A glutamate on a helix of the cysteine desulfurase associated protein from Ligilactobacillus saerimneri marked the binding site, placing a negative charge amid largely nonpolar neighbors. The binder was a nanobody. All structures and binding outcomes described here were computed, and none was tested by experiment.

Target sequence: MAYTTEAQIKGDSQVYGLSPQIKRYSLLDVGFLELKNGKFQLERPLNPDAGKAAFYLKMTVNKDLKKFKLMTTTASGLQQVDIFKRNDPAMLEQLQYILAELLDRDILIKK

Starting nanobody: DVQLQASGGGSVQAGGSLRLSCVASQNISSFILMGWYRQVPGSQRERVALIVSDTIIYAGSVEGRFTISRDNAKNSIYLQMNNLKPEDSAVYYCRALSSREYWGQGTQVTVSS

With each chain numbered sequentially, that glutamate was target E93. It formed salt bridges with the nanobody's R47 and R95 and a hydrogen bond with its Y37. CDR1 and CDR3 lay against the same helix, while CDR2 reached target F84 and the loop bearing D12 and S13. All replacements were made in the nanobody, each variant deriving from the best design so far, called the parent sequence.

As long as V52A+S53G was included, the binder was predicted to fall far short of the parent sequence. In CDR2, V52 had rested against target F84 and Q96, and S53 had hydrogen-bonded to target D12. The variant could not be placed reliably, perhaps because it gave up nonpolar bulk and a hydroxyl together.

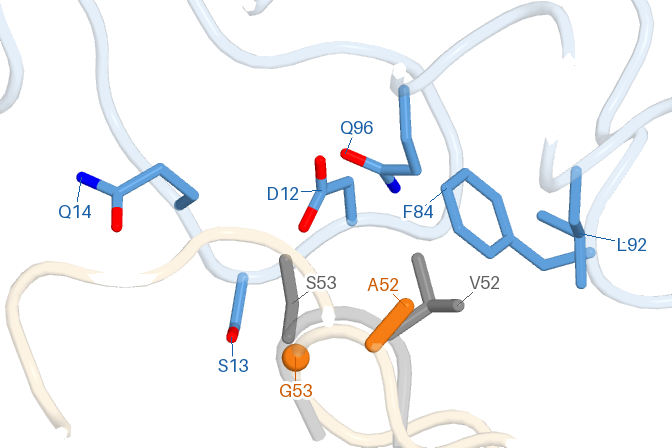
V52A+S53G near target D12, F84 and Q96, with old side chains gray, new ones orange and target residues blue. Here and below, any dashes link polar atoms that lie close in one sampled model; the text goes by what most predictions agree on, which may be fewer bonds.

The predicted effect of L33Y+I57L on affinity was severely detrimental. L33 in CDR1 had met target E93 and Q96, and I57 in CDR2 had covered target P89 and L92. No dependable complex emerged. The tyrosine ring may have crowded the helix, or leucine's different branching may have fitted poorly.

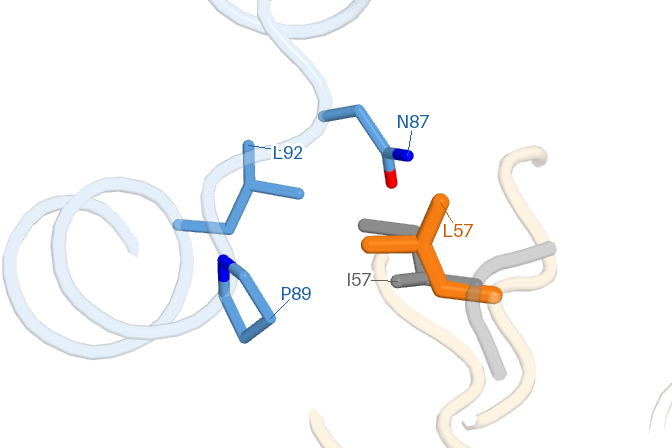
I57L beside target N87, P89 and L92.

The F31L+S53G variant, built from the parent sequence, was modeled as much the weaker binder. F31 in CDR1 had only grazed target K110, whereas S53 had bonded to target D12. The new binding geometry was uncertain. Glycine removes the hydroxyl and can loosen a loop, a plausible cost that was not isolated.

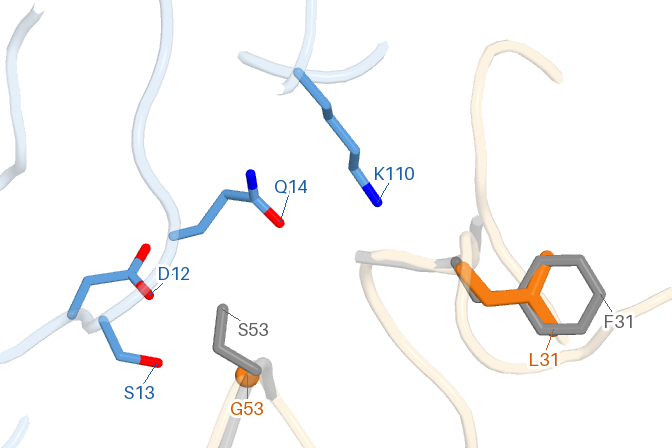
F31L+S53G with target D12, S13 and K110.

Once D54G+S98A was introduced, the computed interaction weakened sharply and had no well-defined arrangement. D54 in CDR2 had leaned on target S13 and hydrogen-bonded to it, while S98 in CDR3 had scarcely reached target A100 and L103. Loss of the aspartate's hydrogen bond was one possible cause.

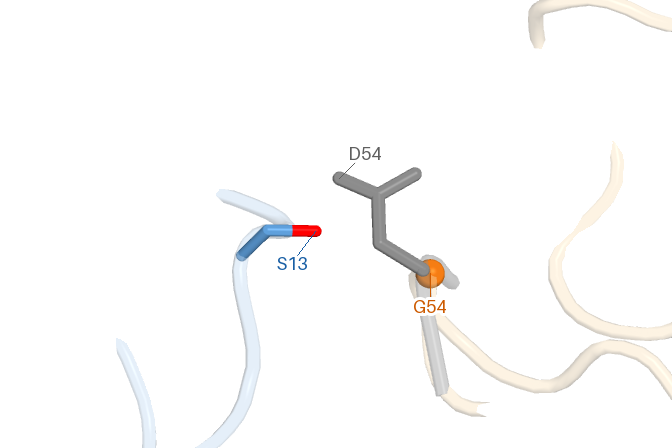
D54G near target S13, with the variant laid onto the earlier design's pose.

When I57L+S98A was put into the binder, predicted affinity fell steeply. Both replacements were chemically mild, yet the model found no trustworthy fit. Isoleucine's shape may have suited target P89 and L92 better than leucine's, but the old contacts did not explain so large a loss.

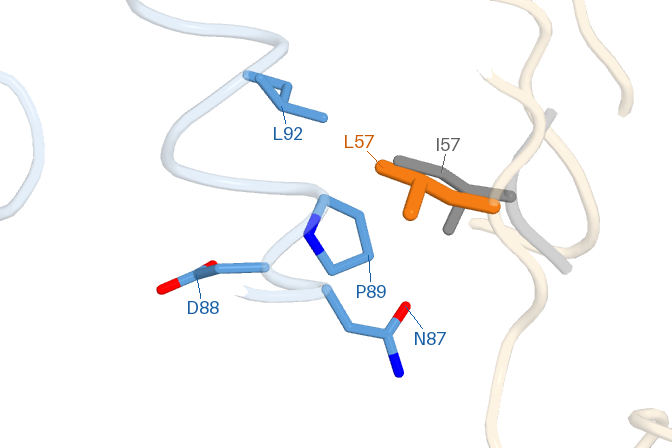
I57L among target N87, D88, P89 and L92.

With I32V+L97Y included, the binder was expected to underperform the parent sequence badly. I32 in CDR1 had nestled among target Q96, L99, A100, L103 and K110, and L97 in CDR3 had lain on target Q96, Y97 and A100. New contacts could not be assigned. Valine may have underfilled its niche, or tyrosine overfilled the neighboring one.

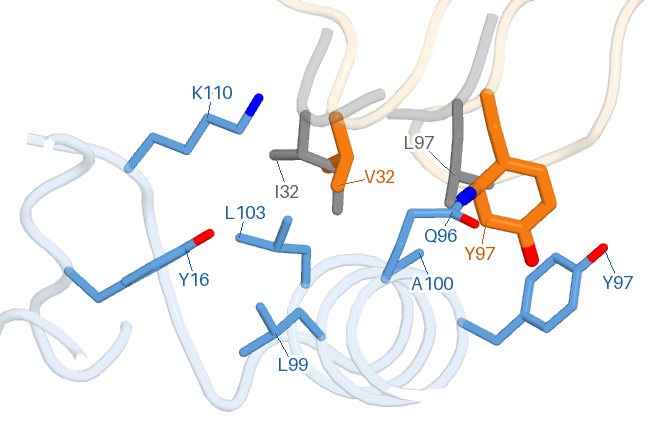
I32V+L97Y against target Q96, Y97, L99, A100 and L103.

For F31D+L33I, the computed effect on affinity was strongly unfavorable. F31 had been peripheral, while L33 had pressed on target E93 and Q96. Without a credible complex, the cause stayed open: a charge replacing an aromatic ring could have disturbed CDR1, as could branching closer to the backbone at position 33.

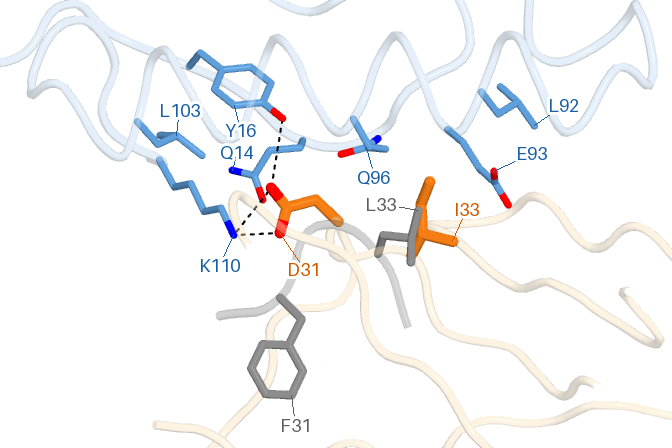
F31D+L33I with target E93, Q96 and K110.

Built from the parent sequence, the S29D+D54N variant was predicted to bind far more weakly. S29 in CDR1 had held target K110 through its backbone, and D54 had bonded to target S13. Both bonds remained chemically possible, so these contacts did not account for the variant's uncertain placement.

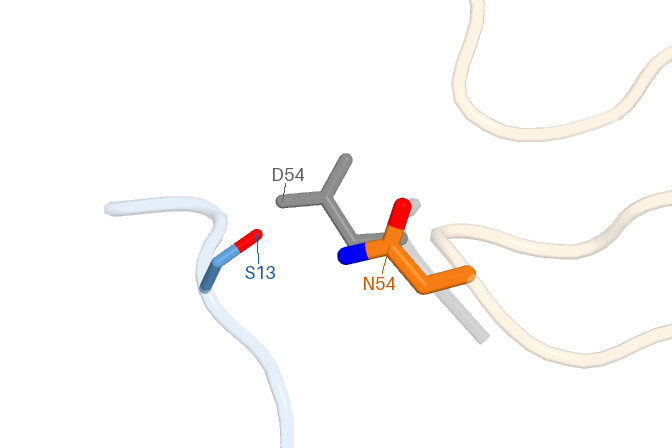
D54N next to target S13.

After S53G+E101Q was introduced, the modeled interaction became much weaker. Glycine lacked the hydroxyl offered to target D12, and glutamine neutralized a CDR3 residue that had touched and hydrogen-bonded to target Y97. An amide generally accepts such bonds less strongly than a carboxylate, although no reliable structure showed whether that mattered.

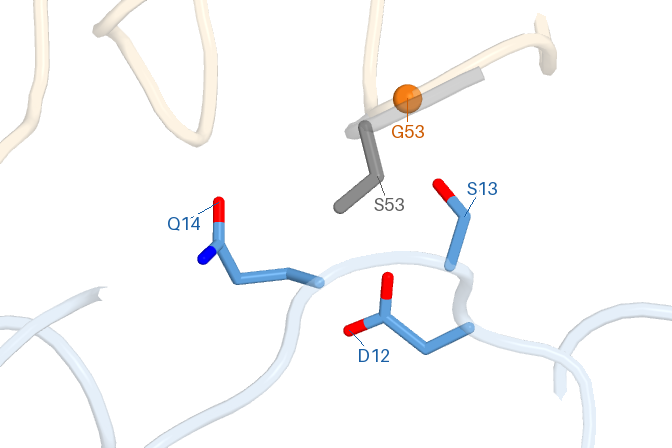
S53G facing target D12, S13 and Q14.

Putting L50P+S53A into the binder lowered its expected affinity greatly. L50 in CDR2 had contacted target P89 and E93, and alanine could not reproduce serine's side-chain bond to target D12. Proline may also have distorted the backbone leading into the loop. The binding mode was left unresolved.

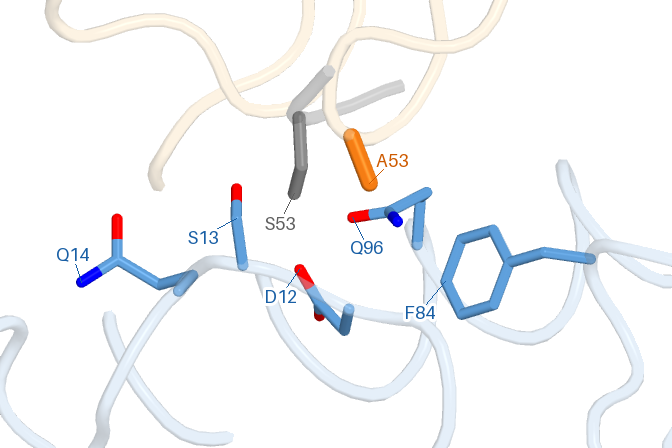
S53A near target D12, S13 and F84.

As long as it carried V52A+D54T, the binder was predicted to trail the parent sequence by a wide margin. No convincing fit was found. Alanine offered less surface to target F84 and Q96, and threonine, although polar, may have lacked the geometry with which aspartate engaged target S13.

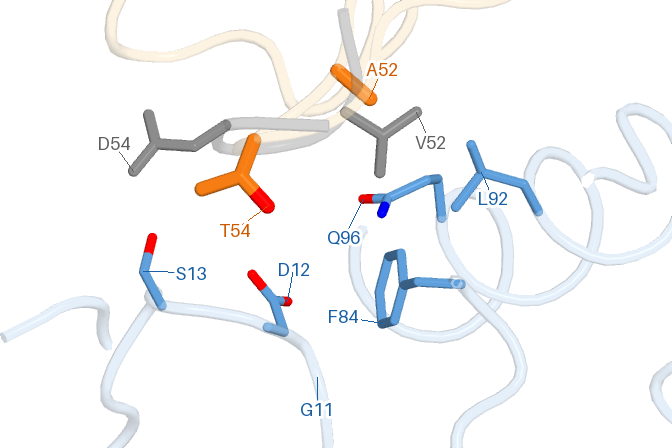
V52A+D54T with target S13, F84 and Q96.

The modeled effect of S29F+F31W on affinity was highly detrimental. These CDR1 positions had met target K110 only through a backbone bond and a glancing touch, respectively. Larger aromatic groups may have reshaped the loop without finding a pocket, though the resulting complex was too uncertain to tell.

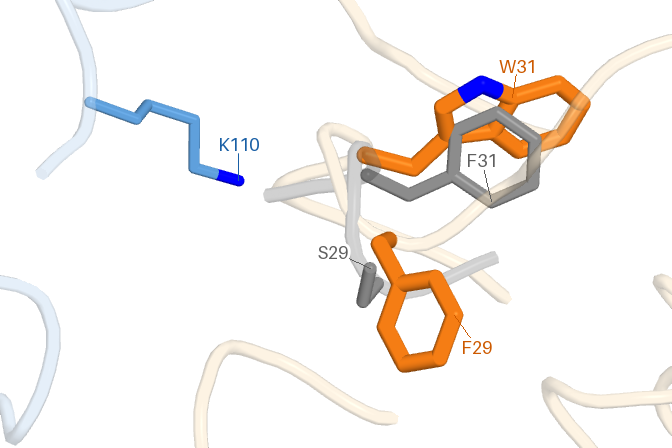
S29F+F31W around target K110.

The F31L+I57Y variant was predicted to be a stronger binder than the parent sequence, and took its place. L31 made a backbone hydrogen bond to target K110, which F31 had merely brushed. Y57 kept the contact with target P89 and exchanged target L92 for N87. Aromatic rings often sit well against proline, which could explain the gain, but the adjustment in CDR1 may also have contributed.

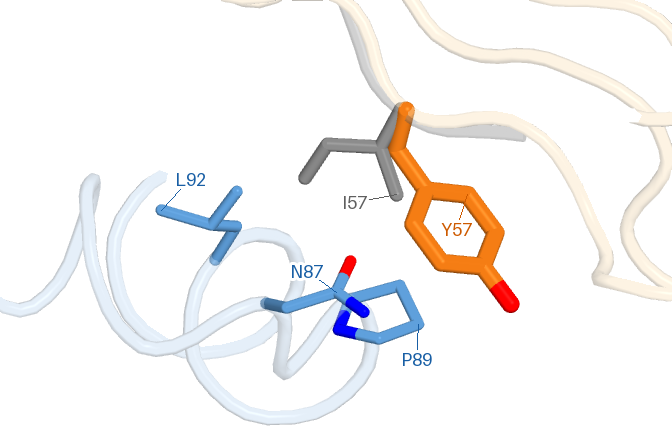
I57Y beside target N87, P89 and L92.

Once L31R+S98T was introduced, the predicted interaction weakened drastically, and the binder had no secure orientation. L31 had bonded to target K110 through its backbone, and arginine may have been repelled by that lysine. Threonine added a branch in CDR3 whose effect could not be separated.

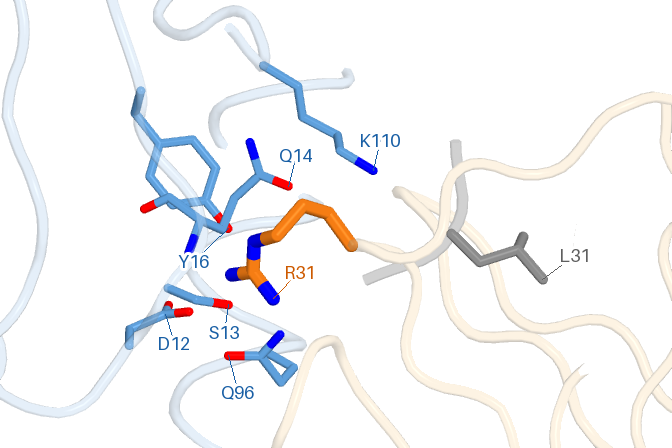
L31R near target Q14, Y16 and K110, with the variant laid onto the earlier design's pose.

When I32S+D54N was put into the binder, computed affinity fell. S32 hydrogen-bonded to target Q96 but lost isoleucine's packing, including that against target L99, A100 and L103. The backbone bonds from S29 and L31 to target K110 disappeared, as did the contact of Y57 with target N87. Since N54 still bonded to target S13, the vacated hydrophobic niche seemed the likelier cause.

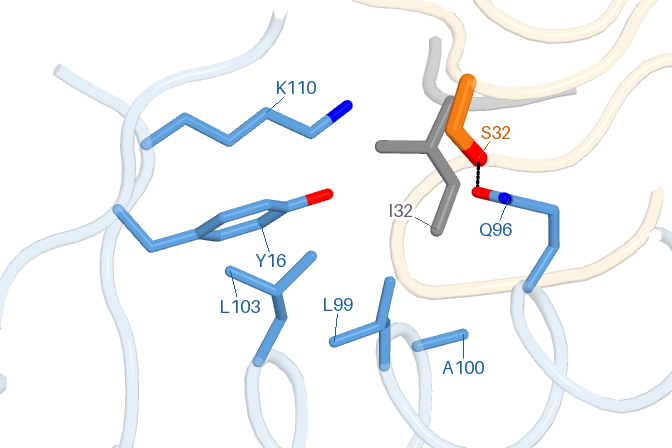
I32S among target Q96, L99, A100 and L103.

With S30K+T55Q included, the binder was expected to underperform the parent sequence. K30 in CDR1 retained the backbone bond to target K110, while Q55 in CDR2 stayed on target F84 and added a bond to the backbone of target G11. Y57 left target P89 for L92 and a bond to the F84 backbone, and L31 lost its bond to target K110. The new contacts apparently did not repay those losses, or the cost of bringing two lysines together.

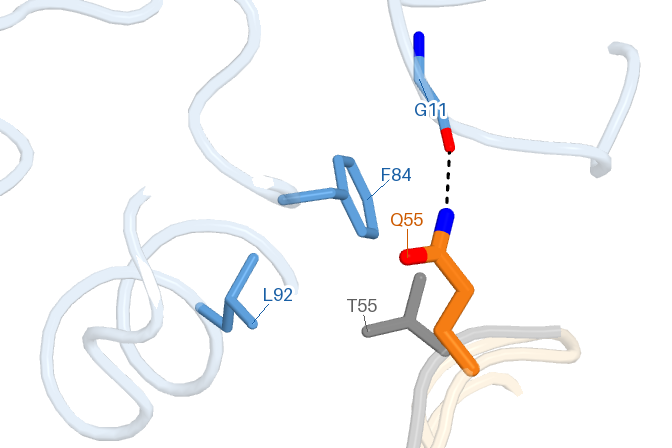
T55Q with target G11, F84 and L92.

The predicted effect of L31F+R95S on affinity was beneficial, and this variant became the parent sequence. The restored F31 gave up the backbone bond to target K110. In CDR3, R95 had formed a salt bridge with target E93 and had touched and hydrogen-bonded to target Y97, whereas S95 made no persistent contact. L33 also drew away from target E93. These losses did not explain the gain. Conceivably, with R47 already pairing with the glutamate, a second arginine cost more to confine and desolvate than it returned.

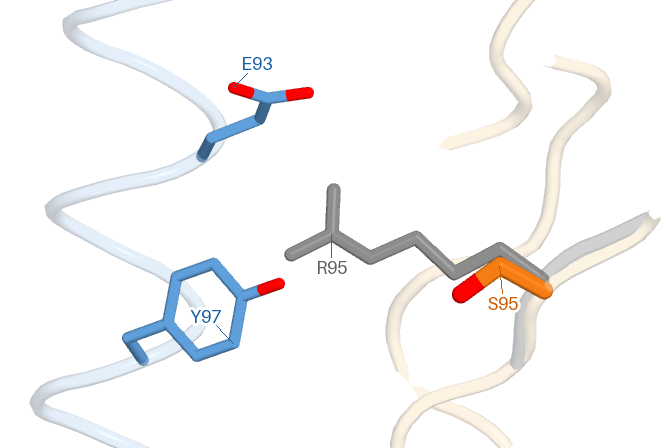
R95S opposite target E93 and Y97.

The S30G+Y57R variant, built from that parent sequence, was computed to be by far the weaker binder. The S30 backbone had bonded to target K110, and Y57 had lain against target N87 and P89. No reliable complex was obtained. Glycine may have slackened CDR1, and a flexible, charged arginine may have been a poor substitute for the ring.

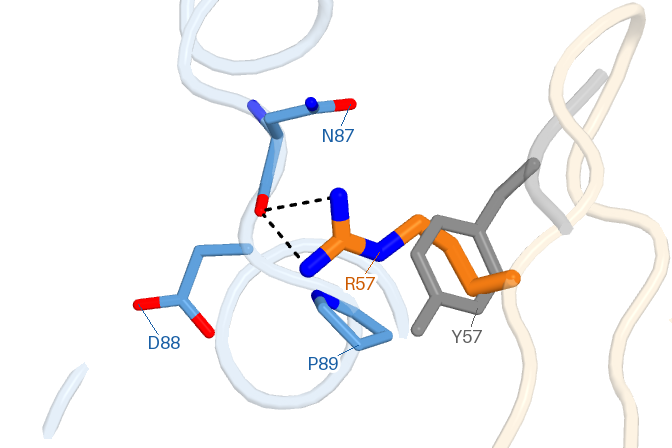
Y57R beside target N87, D88 and P89.

Once D54H+S99F was introduced, the modeled interaction weakened. H54 kept the hydrogen bond to target S13 and added packing there, F99 in CDR3 met target L103 and D104 as serine had, and V52 gained contact with target L92. The contacts offered no clear explanation, although a phenyl ring might have screened the target's aspartate from water.

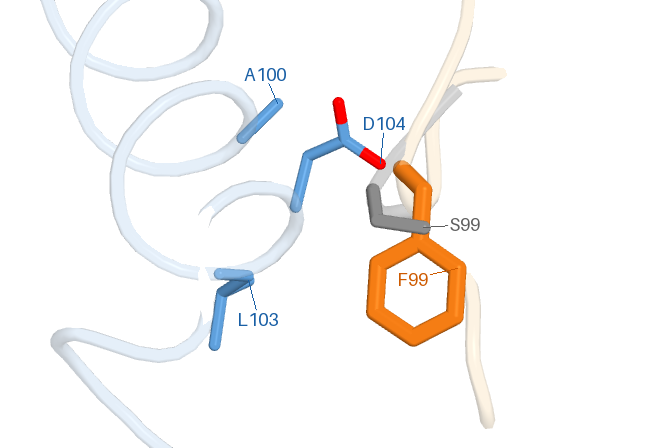
S99F near target A100, L103 and D104.

The best design overall was the L31F+R95S variant, which retained Y57. Because position 31 had returned to phenylalanine, it differed from the start only by I57Y+R95S, and it was predicted to bind far better. Neither replacement was tried alone.

Final nanobody: DVQLQASGGGSVQAGGSLRLSCVASQNISSFILMGWYRQVPGSQRERVALIVSDTIYYAGSVEGRFTISRDNAKNSIYLQMNNLKPEDSAVYYCSALSSREYWGQGTQVTVSS

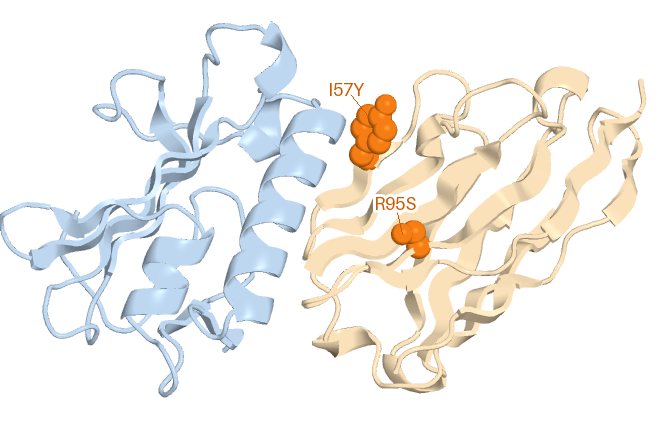
The whole final complex, with the target pale blue, the binder pale orange and the side chains of I57Y+R95S as orange spheres.

The predictions favored a binder that covered the target helix with medium-sized aliphatic side chains: I32 against target L99, A100 and L103, supported by L33 and L97 around target Q96. Target E93 was served by the framework's R47 and Y37, with a small serine sufficing at position 95. In CDR2, the preferred design placed a tyrosine at 57 against target N87 and P89, compact V52 and T55 on target F84, and short polar S53 and D54 at target D12 and S13. The backbones of S29 and S30 held target K110, and E101 bonded to target Y97.

Since replacements always came in pairs, the cautions were inferences. The predictions disfavored variants that shrank binder positions 32 or 52, removed the hydroxyl at 53, introduced glycine or proline into CDR1 or CDR2, charged position 31, put leucine or arginine at 57, or added rings at 29, 33, 97 or 99. They favored preserving the hydrophobic center and its polar rim, and additional contacts alone were no assurance of higher predicted affinity.